Biochemist: The target is a GNAT-family acetyltransferase from Acholeplasma: MIFDKAFHELSHIELLEIMKLRQEVFMIEQQIYEVDIDSYDSVCRHLFIKRNGHIVSYARLILKDDEYHIGRIVTDKAFRKQGFSTSIIEYLKHKHESLKLSAQLQAVEFYKKLDFKPIGKKYKEAGIYHQKMVYINPNL

The starting design is a 76-residue minibinder: MSRFAFLALLASGSGSGGSSAGNYTEAEIDAVAAFLTEMFERLARRRLPDPEDRRRRARAYRRRVRRFLREILARR

A model of the two together, with the target as the first chain:
């Protein structure tokens, strides 16, 4: 089951688990020193999957300049390779005419298999190379 | 504060009925900022050899986290 919530619909525990999961992956594992939370967190959609009552996979959806952007895509290390991120992304693909994201280079092939195409040049953000990618729903 | 103790504290503070994530008290903001800063300090001990540099960065991190938490969690 995919939860899809506005910021005000999140419980205190859900928000805490989201912040913790994002920091564990981006800061601890990927060694990014920058603050992960930002002002978009209060105005975005939060998408997540729970197992045993805890959030194990997450993404956020931001509407920016009339475009939908997926960001902060993370899955708990113990739950990877089980299709959780795929499920969240497929849920979003069925709801939106187009979706954009910024893929770390090691994830580009994963998003290509989900019908995202690279656009523009690679760029560096927080010391990591990224590739912007877009999905356009052929049926919307 | 351990991760479990922190979660138990927040759960007991919100257990009587509130469902809004946007209405944290200053004490809750402090507790969340402390928790997130502890994660940063764990990384800094592994990567930054100078104790003074680690302390300086942790203070800056905590201030920035608190500012963001106030901006997104503050009651109106």
């Amino acid at each position: 089951m995919i939860f899809d919530k506005a910021f005000h619909e999140l419980s205190h525990i859900e928000l805490l688990e989201i912040m913790k999961l994002r920091q564990e992956v981006f800061m601890i594992e990927q060694q990014i020193y920058e603050v992960d939370i930002d002002s978009y967190d209060s105005v975005c959609r939060h998408l997540f999957i729970k197992r045993n009552g805890h959030i194990v996979s997450y993404a956020r959806l931001i509407l920016k300049d009339d475009e939908y952007h997926i960001g902060r895509i993370v899955t708990d290390k113990a739950f990877r390779k089980q299709g959780f991120s795929t499920s969240i992304i497929e849920y979003l693909k069925h709801k939106h005419e187009s979706l954009k994201l910024s893929a770390q280079l090691q994830a580009v092939e994963f998003y290509k298999k989900l019908d995202f195409k690279p656009i523009g040049k690679k760029y560096k953000e927080a010391g990591i190379y990224h590739q912007k990618m877009v999905y356009i729903n052929p049926n919307l | 504060m351990s991760r479990f103790a922190f979660l138990a504290l927040l759960a007991s503070g919100s257990g009587s009925g509130g469902s809004s994530a946007g209405n944290y008290t200053e004490a809750e903001i402090d507790a969340v900022a402390a928790f997130l800063t502890e994660m940063f300090e764990r990384l800094a001990r592994r990567r930054l050899p100078d104790p003074e540099d680690r302390r300086r960065r942790a203070r800056a991190y905590r201030r920035r986290v608190r500012r963001f938490l106030r901006e997104i969690l503050a009651r109106r």

Where do they meet?

Structural biologist: Mainly along the target helix running from His12 to Ile28 and the loop carrying Tyr33, Val35 and Ile37. The binder covers this site with three helices and their connecting loops. All structures and outcomes here come from computation, not experiment. Each mutant is compared with the parent sequence, the best design so far.

Biochemist: In the binder's third helix, Tyr61 hydrogen-bonds to target Gln23 and lies against Met27 and Val35. What does Tyr61 to Leu do?

Structural biologist: Predicted affinity decreases sharply, and no reliable binding arrangement emerges. Leucine has neither the hydroxyl nor the ring, and either could matter.

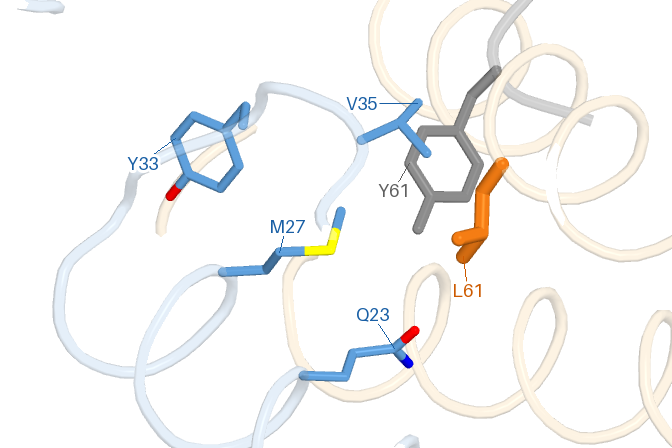
Tyr61 to Leu near target Gln23, Met27, Tyr33 and Val35, with the old side chain gray, the new orange and target residues blue. The close-ups each come from a single predicted structure, whose polar contacts are dashed; a bond that most other predictions lack is treated as absent in the text.

Biochemist: How about Leu7 to Phe, Tyr61 to Phe, Phe68 to Trp and Ile72 to Phe together? Besides Tyr61's contacts, that affects packing on target Leu16, Val35, Asp38 and Ser42.

Structural biologist: It ranks far worse, again without a dependable placement. The missing hydroxyl or added bulk could be responsible, but the replacements cannot be separated.

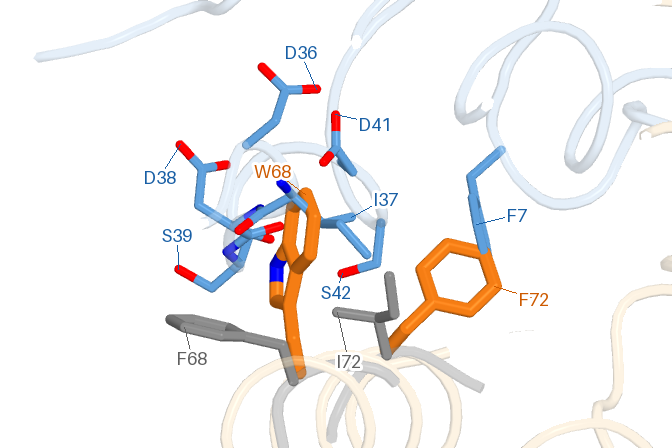
Phe68 to Trp and Ile72 to Phe, overlaid on the parent's pose near target Phe7, Asp38 and Ser42.

Biochemist: And Phe68 to Val alone, where the ring meets target Val35 and Asp38?

Structural biologist: Predicted affinity increases greatly, making this the parent sequence. Val68 contacts target Ile37 and Asp38, and binder Val65 also reaches Ile37. A smaller side chain probably lets the helix settle against this loop.

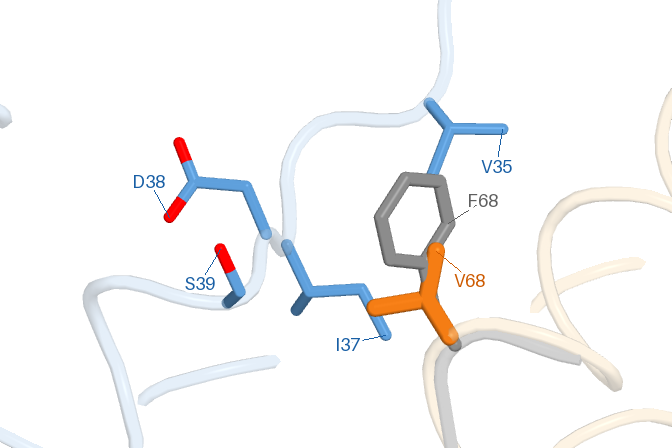
Phe68 to Val beside target Val35, Ile37 and Asp38.

Biochemist: Arg47, in the second helix, hydrogen-bonds to target Gln31. What happens with Arg47 to Phe?

Structural biologist: That ranks worse. The ring rests on target Ile28 instead, and this nonpolar contact apparently cannot repay the lost hydrogen bond.

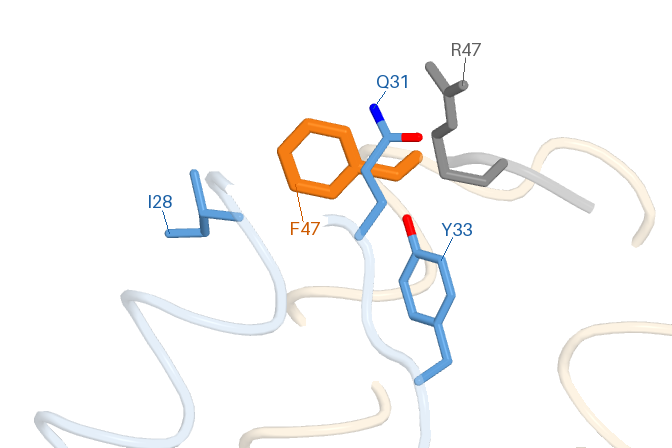
Arg47 to Phe near target Ile28, Gln31 and Tyr33.

Biochemist: Take Ser20 to Asp, Leu48 to Arg, Arg64 to Asn and Val65 to Ile. Ser20's backbone hydrogen-bonds to target His12, Leu48 and Arg64 graze Tyr33 and Val35 respectively, and Val65 touches Val35 and Ile37.

Structural biologist: There is a large decrease in predicted affinity. Asp20 finds no lasting partner, while the other three keep similar contacts. Losing the loop's hydrogen bond may contribute, though nothing isolates it.

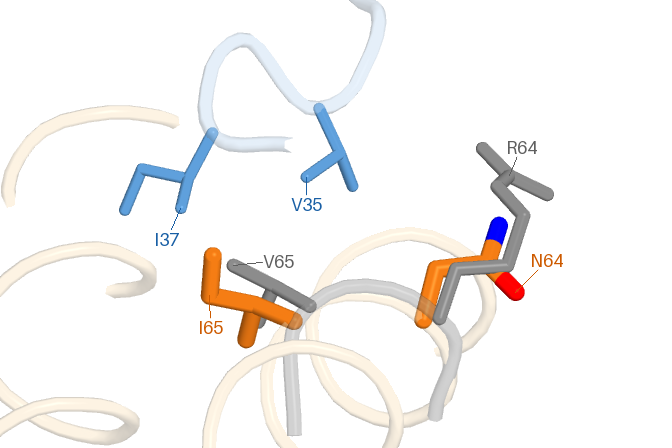
Val65 to Ile and Arg64 to Asn beside target Val35 and Ile37.

Biochemist: What about Arg3 to Ile, Leu7 to Ala, Gly22 to Phe and Phe35 to Trp? The first two have no stable contacts in this parent, Gly22 skims target Phe7, and Phe35 touches Lys20.

Structural biologist: This mutant ranks better and becomes the parent sequence. Ile3 lies on target Ile13, Leu16 and Glu17, and Ala7 on His12 and Ile13. Phe22 nestles among target Phe7, Leu10, His12 and Leu15, while Trp35 spans Leu16 and Lys20. Broader hydrophobic coverage plausibly helps, but the credit belongs to the group.

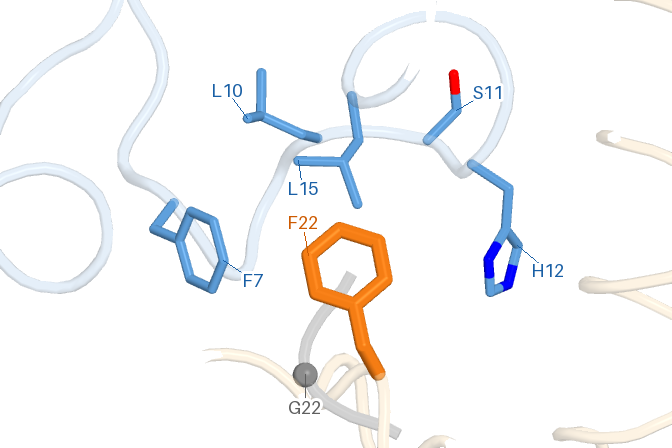
Gly22 to Phe among target Phe7, Leu10, His12 and Leu15.

Biochemist: Consider Ser20 to Asn, Leu36 to Trp and Phe40 to Ile. Ser20 now hydrogen-bonds to the backbone of target His8, Leu36 contacts Met19 and Gln23, and Phe40 covers Met27 and Tyr33.

Structural biologist: Predicted affinity decreases steeply. Asn20 loses its hydrogen bond, and Ile40 no longer reaches target Tyr33. Trp36 touches more residues but gives up a backbone hydrogen bond to Gln23, so its bulk may disturb the fit.

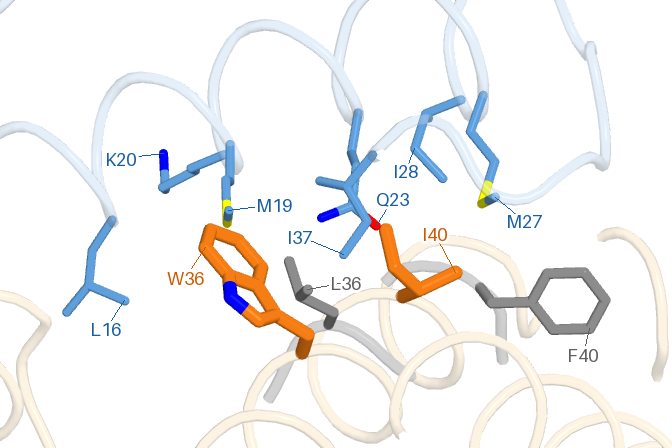
Leu36 to Trp and Phe40 to Ile near target Met19, Gln23 and Met27.

Biochemist: And Phe6 to Leu, Met39 to Arg and Val65 to Leu? Phe6 touches target Leu16, Met39 lies across Gln23, Glu24 and Ile28, and Val65 meets Val35 and Ile37.

Structural biologist: Predicted affinity increases, and all three are carried forward. Leu6 retains target Leu16, and Leu65 keeps only Val35. Arg39 lies along Lys20, hydrogen-bonds to Gln23 and forms a salt bridge with Glu24. Arginine seems better matched to this polar patch than methionine, although its contribution is not isolated.

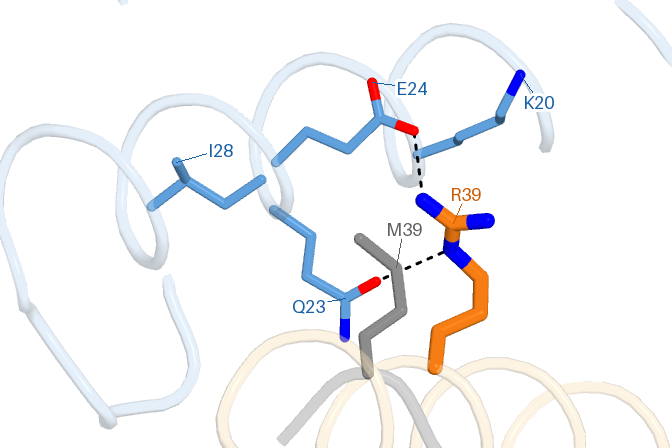
Met39 to Arg near target Lys20, Gln23, Glu24 and Ile28.

Biochemist: Arg64 only brushes target Glu34 and Val35. Does Arg64 to Lys matter?

Structural biologist: The ranking is essentially unchanged, so the parent sequence stays. Lysine leans on Val35 and preserves the charge, which probably suffices at this edge.

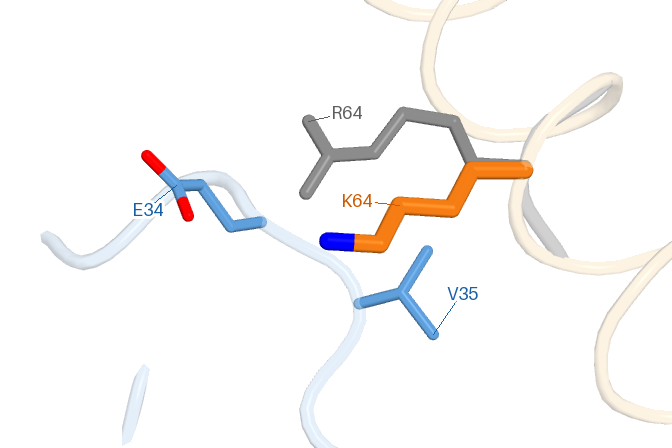
Arg64 to Lys beside target Glu34 and Val35.

Biochemist: What of Phe4 to Ser, Leu10 to Met and Leu65 to Ala? Phe4 contacts target Ile13 and His54, binder Leu10 covers His12 and Leu16, and Leu65 touches Val35.

Structural biologist: The mutant ranks worse. Met10 and Ala65 keep their partners, but Ser4 disengages and binder Phe22 loses most of its contacts. Reduced hydrophobic burial is a reasonable guess.

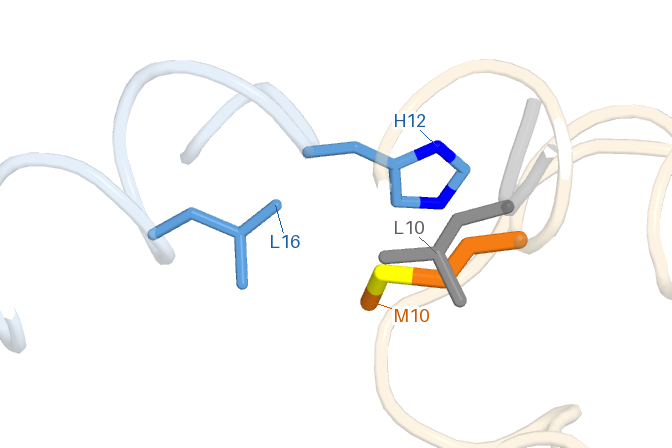
Binder Leu10 to Met beside target His12 and Leu16.

Biochemist: Suppose we combine Ile3 to Glu, Phe22 to Gly and Glu71 to Leu. Ile3 and Phe22 occupy the patches around target Ile13 and Phe7, while Glu71 scarcely reaches Ser39.

Structural biologist: Predicted affinity holds level, and the parent is retained. Glu3 forms a salt bridge with target Lys20 but sits near the like-charged Glu17, and Leu71 makes no lasting contact. The ring's packing disappears, while binder Gly18 and Ala21 gain backbone hydrogen bonds to target His12 and Leu10. These may compensate, so Phe22 does not look indispensable.

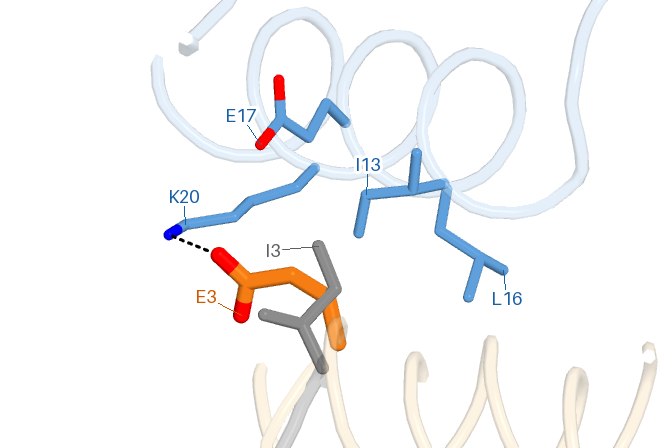
Ile3 to Glu near target Ile13, Leu16, Glu17 and Lys20.

Biochemist: In the first helix, Ala7 touches target Ile13, Leu10 covers His12 and Leu16, and Ala11 grazes His12. How do Ala7 to Asp, Leu10 to Phe and Ala11 to Asp fare?

Structural biologist: Together they decrease predicted affinity. Phe10 loses target Leu16, Asp11 has no steady partner, and Asp7 sits against Ile13. A carboxylate on that nonpolar surface is probably costly, since it sheds water without gaining a bond.

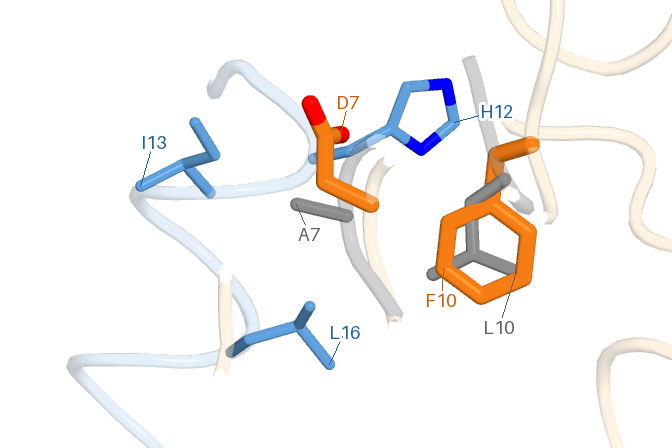
Ala7 to Asp and Leu10 to Phe near target His12, Ile13 and Leu16.

Biochemist: How about Ala11 to Leu, Phe22 to Tyr, Tyr24 to Phe and Arg39 to Asn? Ala11 and Phe22 flank target His12, Tyr24 hydrogen-bonds to it, and Arg39 engages Gln23 and Glu24.

Structural biologist: That combination ranks worse. Leu11 contacts target His12, and Tyr22 hydrogen-bonds to the backbone of target Phe7 and Leu10. However, Phe24 lacks the hydroxyl for His12, and the short, neutral Asn39 loses both polar interactions. Those losses likely outweigh the gains.

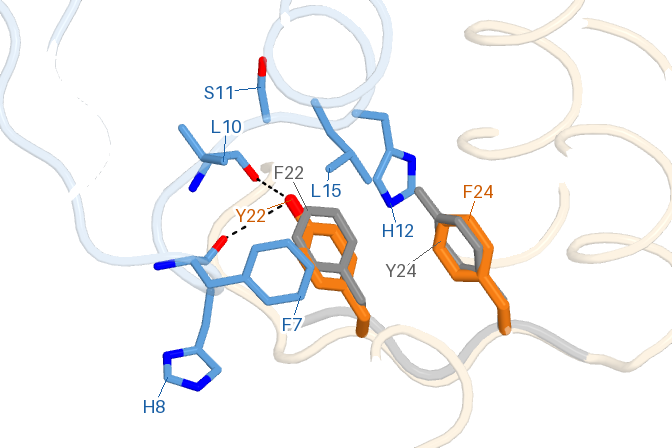
Phe22 to Tyr and Tyr24 to Phe near target Phe7, Leu10, His12 and Leu15.

Biochemist: Val32 rests on target Leu16. What does Val32 to Ile change?

Structural biologist: Predicted affinity is about the same, and valine stays. Isoleucine touches the same residue, so its extra carbon seems to add little.

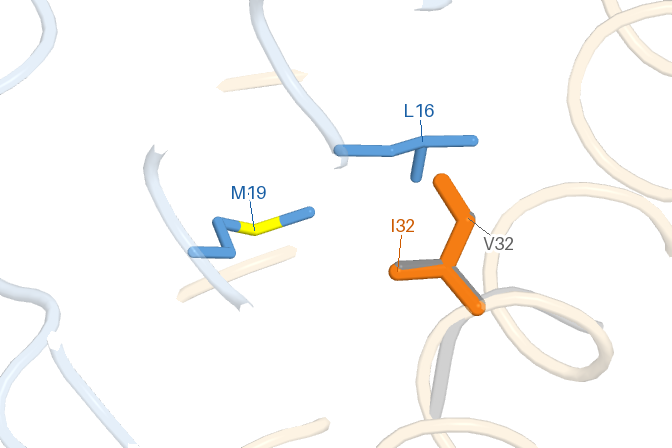
Val32 to Ile near target Leu16 and Met19.

Biochemist: And Leu43 to Lys, Arg57 to Glu and Glu71 to Lys? Leu43 sits among target Gln23, Glu24, Met27 and Ile28, while the others just skirt Tyr33 and Ser39.

Structural biologist: It ranks much worse, with no trustworthy model of the complex. Burying lysine against Met27 and Ile28 is my main suspect, but the two charge reversals could also contribute.

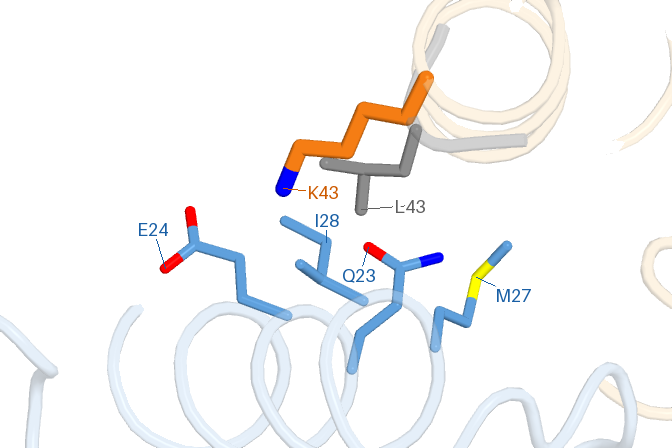
Leu43 to Lys, overlaid on the parent's pose near target Gln23, Glu24, Met27 and Ile28.

Biochemist: Ala44 touches target Tyr33. What about Ala44 to His?

Structural biologist: The ranking hardly moves, so alanine remains. Histidine also reaches target Met27, and binder Arg47 gains hydrogen bonds to the target backbone. The contacts do not explain why this brings no benefit.

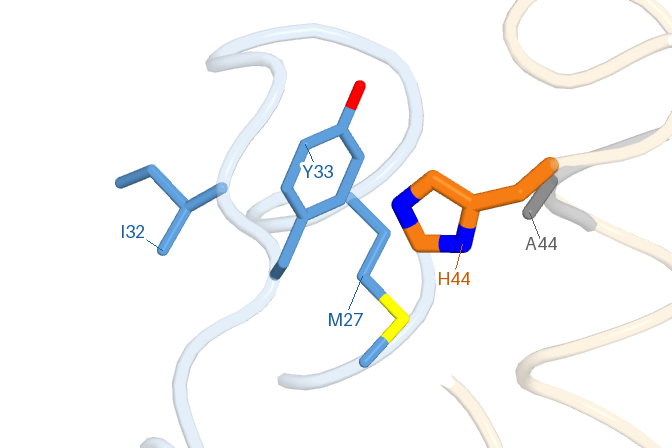
Ala44 to His near target Met27, Ile32 and Tyr33.

Biochemist: Arg57 lightly touches target Tyr33. How does Arg57 to His compare?

Structural biologist: Predicted affinity stays much the same, and the parent stands. Histidine lies more fully against Tyr33, while binder Tyr61 loses contact with target Glu34, perhaps an even trade.

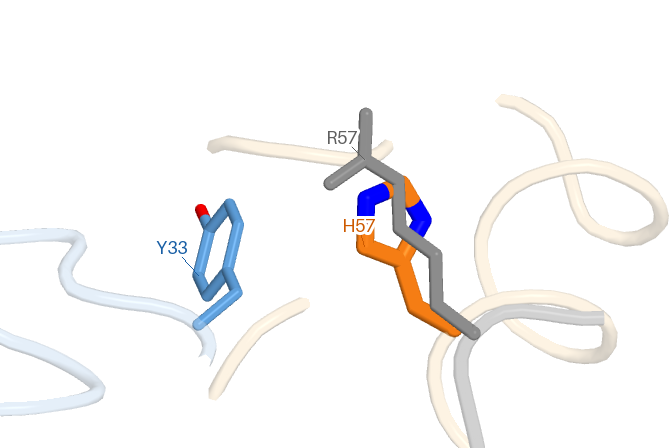
Arg57 to His beside target Tyr33.

Biochemist: Which design is best overall?

Structural biologist: The one carrying Ile3, Leu6, Ala7, Phe22, Trp35, Arg39, Leu65 and Val68: MSIFALAALLASGSGSGGSSAFNYTEAEIDAVAAWLTERFERLARRRLPDPEDRRRRARAYRRRLRRVLREILARR

It ranks far better than the start, and its interface is predicted with confidence.

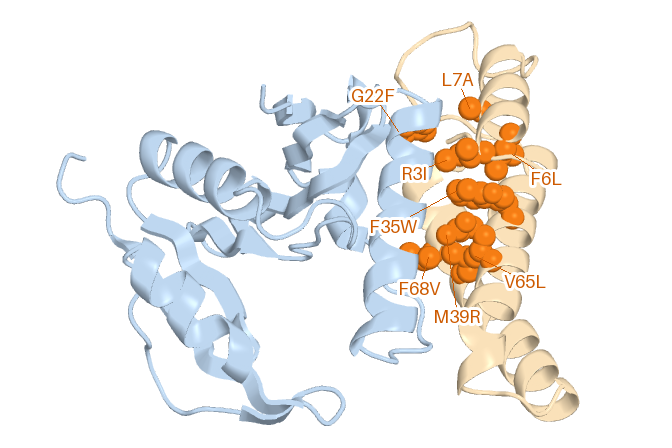
The final complex, with the target pale blue, the binder pale orange and side chains differing from the start as orange spheres.

Biochemist: So what does this target want from a binder?

Structural biologist: The predictions favor a hydrophobic face with well-placed polar partners. Single replacements give the clearest evidence: Tyr61 to meet target Gln23, Arg47 for Gln31, and a compact valine at binder position 68 against Ile37.

Combined replacements suggest nonpolar side chains at binder positions 4, 7 and 10 over target Ile13 and Leu16, with Leu36, Phe40 and Leu43 covering Met19, Met27 and Tyr33. They also favor Arg39 opposite target Glu24, and the hydroxyls of Ser20 and Tyr24 near His8 and His12. Binder positions 32, 44, 57 and 64 tolerate the single replacements tried, without gain.

The predictions argue against bulky rings at binder positions 36 and 68, charges on nonpolar patches, and trading hydrogen bonds for extra packing.